The target is an N-acetylmuramoyl-L-alanine amidase: MRKIEKIIIHCSATPPQSDIGVREIDMWHKERGWKGCGYHYVIKRDGEIQKGRGVEEIGAHTKGFNAKSIGICLVGGVDKNGKARDTKTQKQEASLRALLGELTEEFKGAEVLGHRDLDPNKECPSFDVRRWLNV

The starting binder was an antibody Fv: VH: QVQLVQSGAEVKKPGASVKVSCKAFGYLNKYSAIHWVRQAPGQGLEWVGWINYGNGDTNYAQKFQGRVTMTRDTSISTAYMELSRLRSDDTAVYYCARSFFGAPAFNIWGQGTMVTVSS VL: DIQMTQSPSSVSASVGDRVTIACRASESVEVFLNWYQQRPGKAPQLLIYAASILKSGVPSRFSGSGSGTDFTLTINSLQPEDFATYYCQQGNSLPWTFGGGTKLEIK

A model of the two together, with the target as the first chain:
Amino acid sequence: MRKIEKIIIHCSATPPQSDIGVREIDMWHKERGWKGCGYHYVIKRDGEIQKGRGVEEIGAHTKGFNAKSIGICLVGGVDKNGKARDTKTQKQEASLRALLGELTEEFKGAEVLGHRDLDPNKECPSFDVRRWLNV
Amino acid sequence: QVQLVQSGAEVKKPGASVKVSCKAFGYLNKYSAIHWVRQAPGQGLEWVGWINYGNGDTNYAQKFQGRVTMTRDTSISTAYMELSRLRSDDTAVYYCARSFFGAPAFNIWGQGTMVTVSS
Amino acid sequence: DIQMTQSPSSVSASVGDRVTIACRASESVEVFLNWYQQRPGKAPQLLIYAASILKSGVPSRFSGSGSGTDFTLTINSLQPEDFATYYCQQGNSLPWTFGGGTKLEIK
């Protein structure tokens, strides 16, 4: 079992009308030459939690941090013009918090943060995760 | 999975105080909130307050302001609720319950502690 | 404080029946509505969060729906272990408040 030190929140950088999920992300990541979906979880616009890569597999979501992390993708993260925006739906927010409750129990000591907390060139996931957690 | 185990039943006189403990077995992470919820005999559930397990911040229902104190000791994975100036209508089973902080869904509950206040 | 009203206060039903329990909030709680089951002598257990999302391990015969002020818990094909008291709880604004409960009894 690989040691998980971080749970990293991402977005798909898709506008609100894009009804995508793990199937589409898997296809896109395979087109890049990857094994499939680089995230472990995908949360659709309606709050559905989909499994991507198995949690024992190393993800492909955060350069330099994949080996010891879980990647969660919120579908959305840009407005209709492609500009970074916090587009979380009410159901996505509830599902994300519940999923984090389960994951932080399973992976004791893991820190929750956003992609942009680890990569200064990124807006992903288009909101401040640490501020959102109020910790 | 975390299991919450509470201290035993208490019998108190009006005007006294009671302190109930809630010990976590397993890992209780810094993202946890510990809530206290009571249930008077034959009645429904009433939220008393919560403590942020990570930083110790508290929030109490207005009804209990000034009479309740919630604390935790991270070294022994234990949360506490102390209720003072007890009166007969404080007779209830007191539960501790865990949520992820900011998520008000209580996914793990202790077994409950009966507190009886009688003269 | 947001008042939560459950109906009915009790219901008698048989194994195999379909039961629907209503919960109404005094003001909008958006989708932040949870359902709990409490068996006699036991602590409550979370069934559903965010109005409609089943907690891991909860049987699919349970479902929840609603948003805003009106919410429903439905139990399809009742099993013997489902006879308990059910509570809704809002999590939109402090203090967190519960409905008065619905006792589900075997007929």

The site lay mainly along the target helix running from Gln90 to Glu105, and extended to target Val112, Leu133 and Val135. The light chain covered the beginning of that helix, while heavy CDR-H1 and CDR-H3 covered its far end and the neighbouring surface. Numbering is sequential along each chain, not by an antibody scheme.

All structures and binding effects here were computed, not measured. Each mutant was made from, and compared with, the best design up to that point, called the parent sequence.

## Mutant 1: heavy Tyr31Ile

Heavy Tyr31, in CDR-H1, rested against target Thr104, Val112, Leu133 and Val135 and hydrogen-bonded to the Val112 backbone. With Tyr31Ile, the binder's predicted hold on the target loosened greatly, and the substitution was dropped. No reliable pose emerged. Isoleucine is hydrophobic, but it probably lacked the reach of the ring, and its side chain cannot hydrogen-bond.

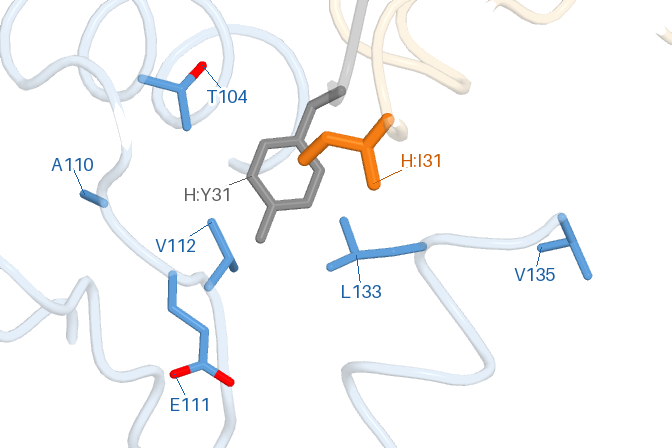
Heavy Tyr31Ile, with the old side chain in gray, the new one in orange, and target residues including Thr104, Val112 and Leu133 in blue. In every panel, a dashed line is a polar contact in that particular model; the description keeps to bonds found in a majority of the models.

## Mutant 2: heavy Phe100Gly

Heavy Phe100, in CDR-H3, sat among target Arg97, Leu100, Gly101 and Leu133. Replacing it with glycine was predicted to compromise binding severely, so phenylalanine stayed. The mutant could not be placed with confidence. Removing the ring likely emptied a hydrophobic hollow and made the loop more flexible.

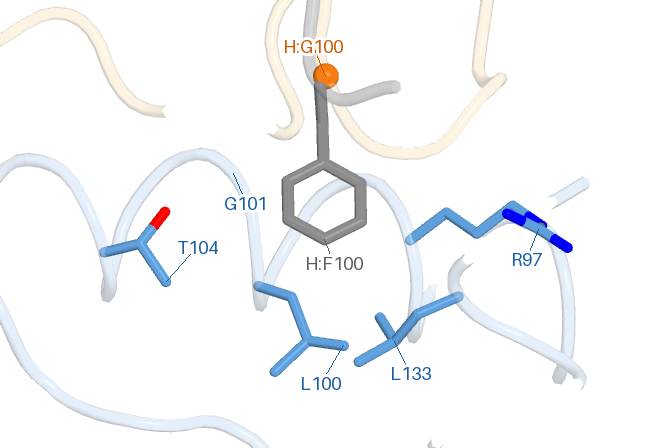
Heavy Phe100Gly beside target Arg97, Leu100, Gly101 and Leu133.

## Mutant 3: heavy Tyr31Leu and Arg98Glu

This mutant changed heavy Tyr31, on the target's Val112 patch, along with heavy Arg98 of CDR-H3, which only grazed target Gly101, Thr104 and Glu105. With both substitutions in place, computed binding fell steeply, and neither was kept. The pose was uncertain. Leucine lacks tyrosine's hydroxyl, and the new glutamate may have repelled target Glu105, but the effects could not be separated.

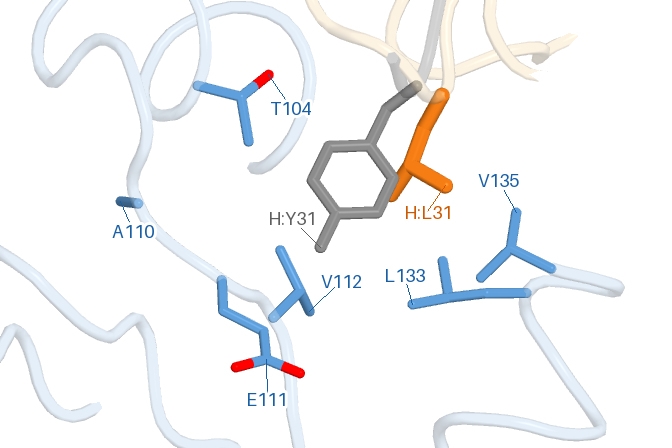
Heavy Tyr31Leu, laid onto the parent's pose, near target Thr104, Val112 and Leu133.

## Mutant 4: heavy Tyr31Ala

Alanine cut heavy Tyr31 back to a methyl group, removing the ring that met target Thr104, Val112, Leu133 and Val135. Given this substitution, modelled binding dropped sharply, and the parent sequence stood. There was no dependable pose to inspect, but so small a side chain presumably supplied neither the packing nor the hydrogen bond.

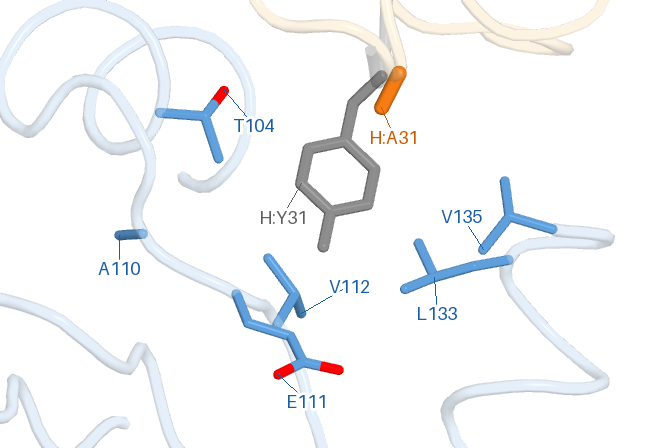
Heavy Tyr31Ala, overlaid on the parent's pose, with target Thr104, Val112 and Val135.

## Mutant 5: heavy Gly102Tyr and light Glu30Thr

Heavy Gly102, in CDR-H3, brushed target Arg97, while light Glu30, in CDR-L1, lay against target Gln90 and hydrogen-bonded to it. Carrying both substitutions, the binder was predicted to bind less readily, and the pair was set aside. Its placement was unresolved. Tyrosine may have crowded the loop, or threonine may have been too short to reach target Gln90.

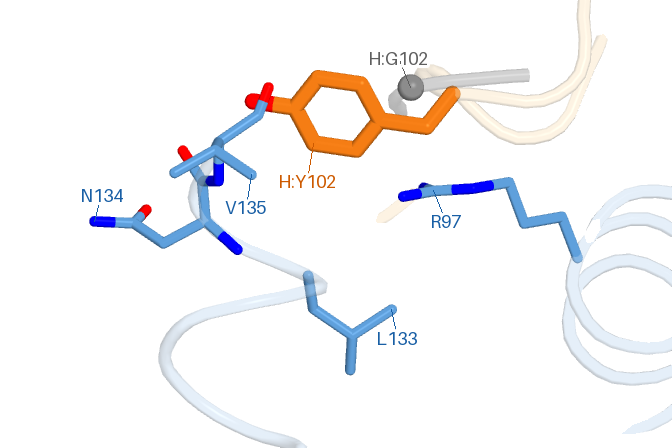
Heavy Gly102Tyr near target Arg97, Leu133, Asn134 and Val135.

## Mutant 6: heavy Asn29Ser

Heavy Asn29, in CDR-H1, hydrogen-bonded to the side chain and backbone of target Thr104. With Asn29Ser, the predicted hold tightened, and the mutant became the parent sequence. Serine simply rested against target Thr104, without those hydrogen bonds, so the contacts did not explain the gain.

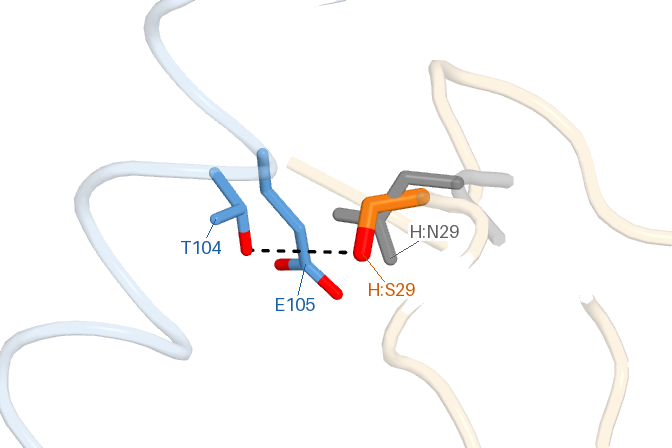
Heavy Asn29Ser beside target Thr104 and Glu105.

## Mutant 7: heavy Tyr31Thr

In the new parent, heavy Tyr31 touched target Thr104, Val112 and Leu133 and still bonded to the Val112 backbone. Threonine here was expected to impair binding badly and was not adopted. No trustworthy pose resulted. Threonine has a hydroxyl, but probably held it too close to the main chain to stand in for tyrosine's.

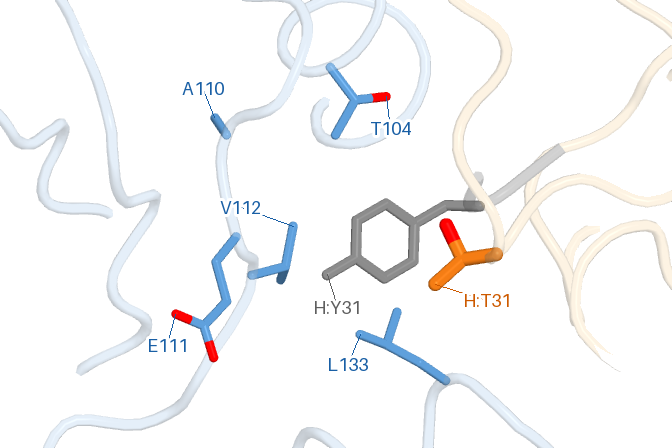
Heavy Tyr31Thr with target Thr104, Glu111, Val112 and Leu133.

## Mutant 8: light Ser52Asp

Light Ser52, in CDR-L2, hydrogen-bonded to target Lys91. With Ser52Asp in place, predicted binding rose, and the substitution was carried forward. Aspartate formed a salt bridge with that lysine, and the matched charges plausibly accounted for the gain. Elsewhere, heavy Lys30 gained a salt bridge to target Glu111, and heavy Arg98 lost a hydrogen bond to the backbone of target Gly101.

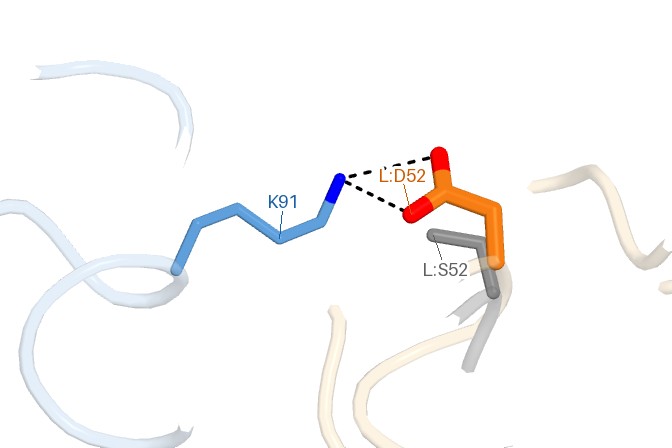
Light Ser52Asp beside target Lys91.

## Mutant 9: heavy Tyr31Phe

Heavy Tyr31 now hydrogen-bonded to target Glu111 as well as the Val112 backbone, and phenylalanine removed only its hydroxyl. Given that change, computed binding dropped steeply, so tyrosine remained.

The ring still met target Thr104, Val112, Leu133 and Val135, but the hydrogen bonds vanished. So did the salt bridge from heavy Lys30 to target Glu111, although light Ile53 gained contact with target Gly47. With the ring's packing preserved, this was the clearest sign that the hydroxyl itself mattered.

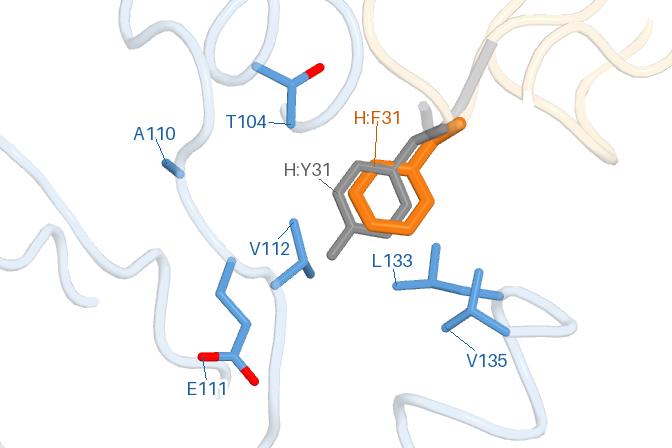
Heavy Tyr31Phe among target Thr104, Glu111, Val112, Leu133 and Val135.

## Mutant 10: heavy Phe101Val

Heavy Phe101, in CDR-H3, leaned on target Leu133 and Asn134, and its backbone hydrogen-bonded to target Arg97. Bearing valine instead, the binder was predicted to bind more readily, and this became the parent sequence. Valine kept the backbone bond but gave up the packing. The contacts offered no reason for the gain, though a branched side chain may have steadied the loop.

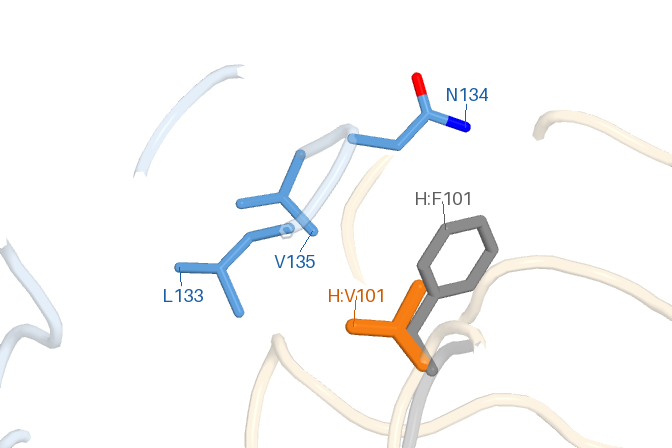
Heavy Phe101Val near target Leu133, Asn134 and Val135.

## Mutant 11: heavy Phe100Trp

Tryptophan enlarged the ring that heavy Phe100 placed among target Arg97, Leu100, Gly101 and Leu133. With it, the modelled hold loosened greatly, and the parent sequence was retained.

The new ring touched the same residues, but contacts shifted elsewhere. Heavy Arg98 lost its packing against target Glu105, light Val31 left target Lys91, and light Phe32 traded target Gln90 for Glu93. The extra bulk may have nudged the whole binder out of position.

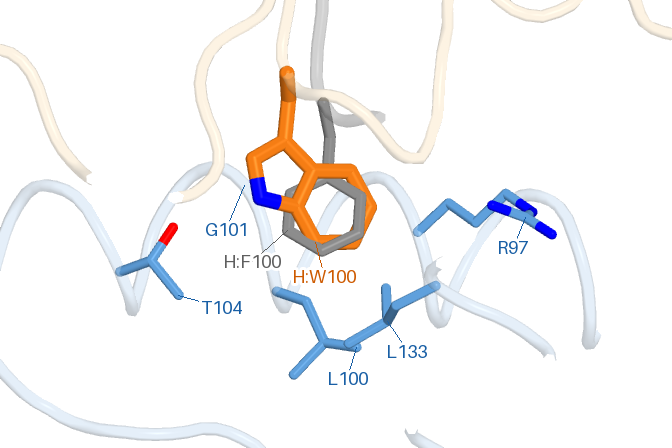
Heavy Phe100Trp with target Arg97, Leu100, Gly101 and Leu133.

## Mutant 12: heavy Ala105Met and light Phe32Trp

Heavy Ala105, in CDR-H3, had no consistent contact with the target, and light Phe32, in CDR-L1, touched target Gln90. Together, the substitutions were predicted to improve binding, and both entered the parent sequence.

Methionine reached target Ala98, tryptophan spread across target Gln90, Glu93 and Ala94, and heavy Arg98 settled against target Gly101. The small alanines on this helix face probably left room for larger partners, though neither substitution was tried alone.

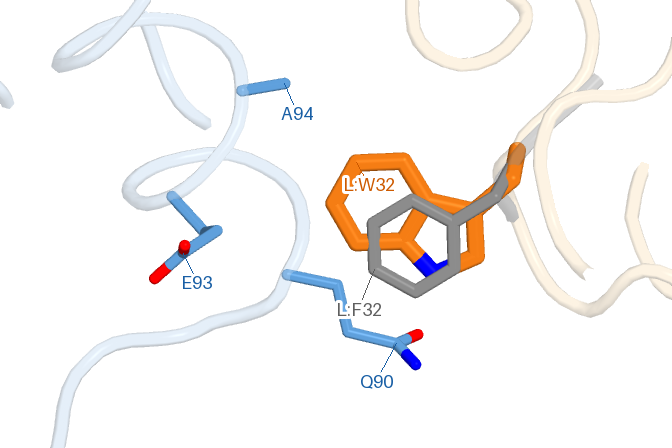
Light Phe32Trp beside target Gln90, Glu93 and Ala94.

## Mutant 13: heavy Phe100Trp and Val101Phe

Heavy Phe100 lay between the target helix and Leu133, while the backbone of heavy Val101 bonded to target Arg97. With both substitutions in place, predicted binding fell sharply, and the pair was discarded.

Tryptophan touched only target Gly101. Heavy Phe101 kept the backbone bond and reached target Leu133, but heavy Tyr27 lost contact with target Thr104 and Glu105, and heavy Ser29 with Thr104. Both may have contributed, since each larger residue had fared worse in an earlier single comparison.

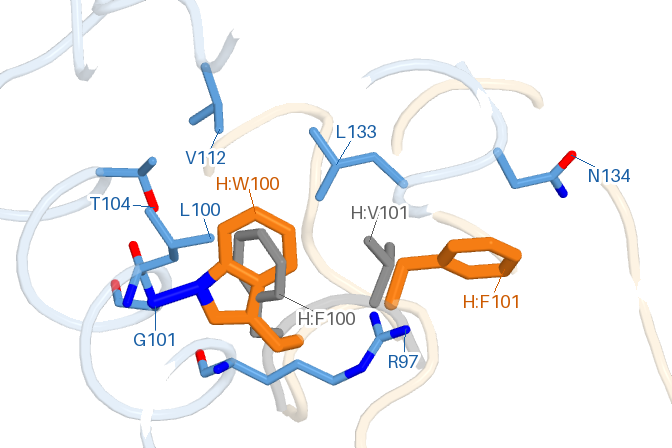
Heavy Phe100Trp and Val101Phe near target Arg97, Gly101, Leu133 and Asn134.

## Mutant 14: heavy Ser29Asn

Heavy Ser29, resting on target Thr104, was returned to asparagine. Given this reversal, computed binding stayed about level, and serine was kept.

Asparagine regained its hydrogen bonds to target Thr104, and heavy Asn52 and Asn55 bonded to the backbone of target Asn134. Meanwhile, heavy Tyr27 came away from target Thr104 and Glu105, and heavy Arg98 lost its bond to target Gly101. These changes may have cancelled out, and serine's earlier advantage apparently depended on the surrounding sequence.

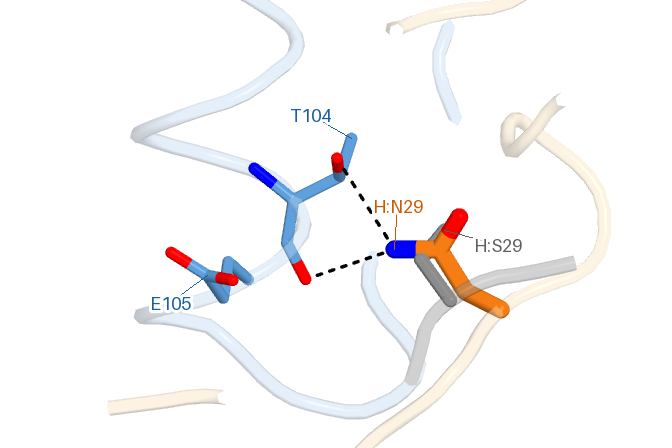
Heavy Ser29Asn with target Thr104 and Glu105.

## Mutant 15: heavy Val101Gln and Met105Phe

Heavy Val101 held target Arg97 through its backbone, and heavy Met105 covered target Ala98. With glutamine and phenylalanine in their places, the binder was expected to bind much as before, so the parent sequence stood.

Glutamine kept the backbone bond and added one to the backbone of target Leu133, while phenylalanine covered target Ala94 and Ala98. Both positions may be tolerant, or a gain at one may have hidden a loss at the other.

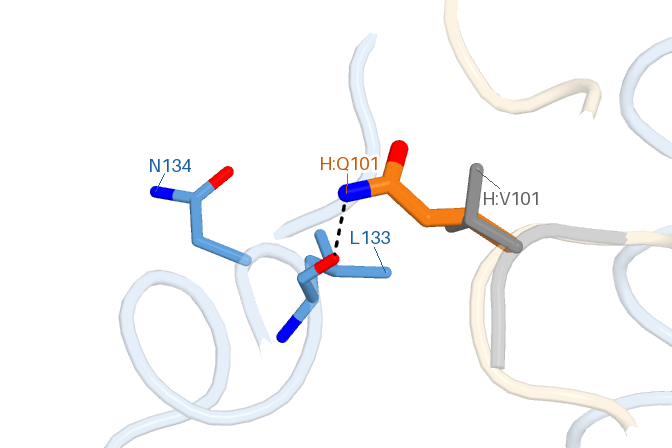
Heavy Val101Gln beside target Leu133 and Asn134.

## Mutant 16: heavy Phe100Trp

Tryptophan was tried alone in the current parent, where heavy Phe100 still met target Arg97, Leu100, Gly101 and Leu133. The predicted hold loosened greatly, and phenylalanine was retained. Tryptophan kept those neighbours, but packing was lost between heavy Arg98 and target Gly101, and between light Tyr49 and target Ser95. Again, the ring seemed too large for the space.

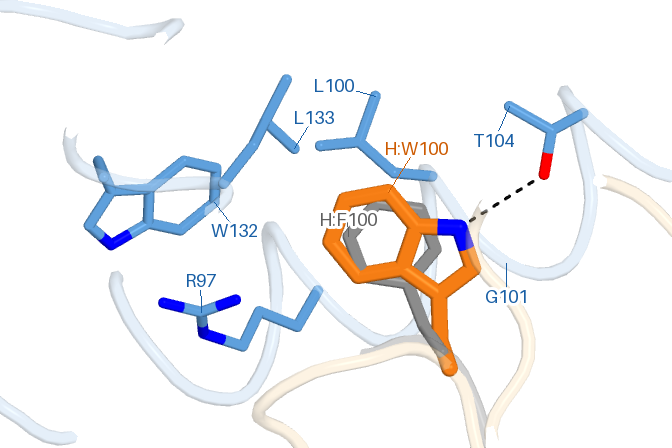
Heavy Phe100Trp among target Arg97, Leu100, Gly101, Trp132 and Leu133.

## The resulting design

The best design overall was mutant 12, which combined heavy Asn29Ser, Phe101Val and Ala105Met with light Phe32Trp and Ser52Asp. It was predicted to bind far better than the start, with a confidently modelled interface.

Its sequence: VH: QVQLVQSGAEVKKPGASVKVSCKAFGYLSKYSAIHWVRQAPGQGLEWVGWINYGNGDTNYAQKFQGRVTMTRDTSISTAYMELSRLRSDDTAVYYCARSFVGAPMFNIWGQGTMVTVSS VL: DIQMTQSPSSVSASVGDRVTIACRASESVEVWLNWYQQRPGKAPQLLIYAADILKSGVPSRFSGSGSGTDFTLTINSLQPEDFATYYCQQGNSLPWTFGGGTKLEIK

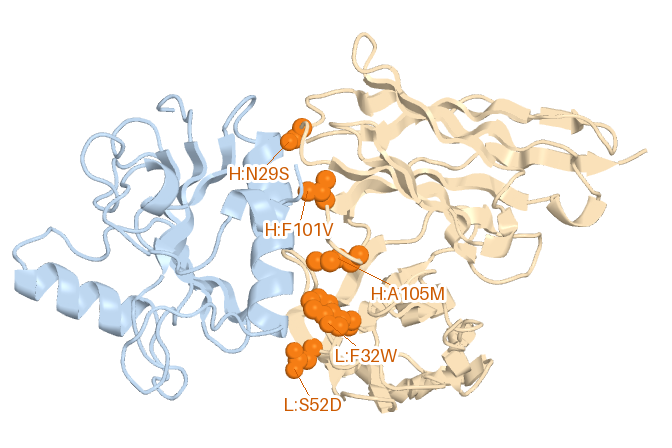
The whole final complex, with the target pale blue, the binder pale orange, and side chains that differ from the start as orange spheres.

## What this target wants

Above all, the predictions favor tyrosine at heavy 31 and phenylalanine at heavy 100. The tyrosine appears to need both its ring, for the hydrophobic patch around target Val112, and its hydroxyl, for target Glu111 and the Val112 backbone. Every replacement fared far worse, even phenylalanine. At heavy 100, size seems decisive, and both glycine and tryptophan are best avoided.

Around these anchors, the predictions favor aspartate at light 52, opposite target Lys91, and larger hydrophobic side chains at light 32 and heavy 105, taken together, over target Ala94 and Ala98. Heavy 101 binds through its backbone, with valine preferred to phenylalanine, while heavy 29 accepts serine or asparagine in the final design. Keeping heavy Arg98, heavy Gly102 and light Glu30 is prudent, although each was changed only as part of a pair. Adding contacts for their own sake is a poor guide, since more of them did not reliably mean stronger predicted binding.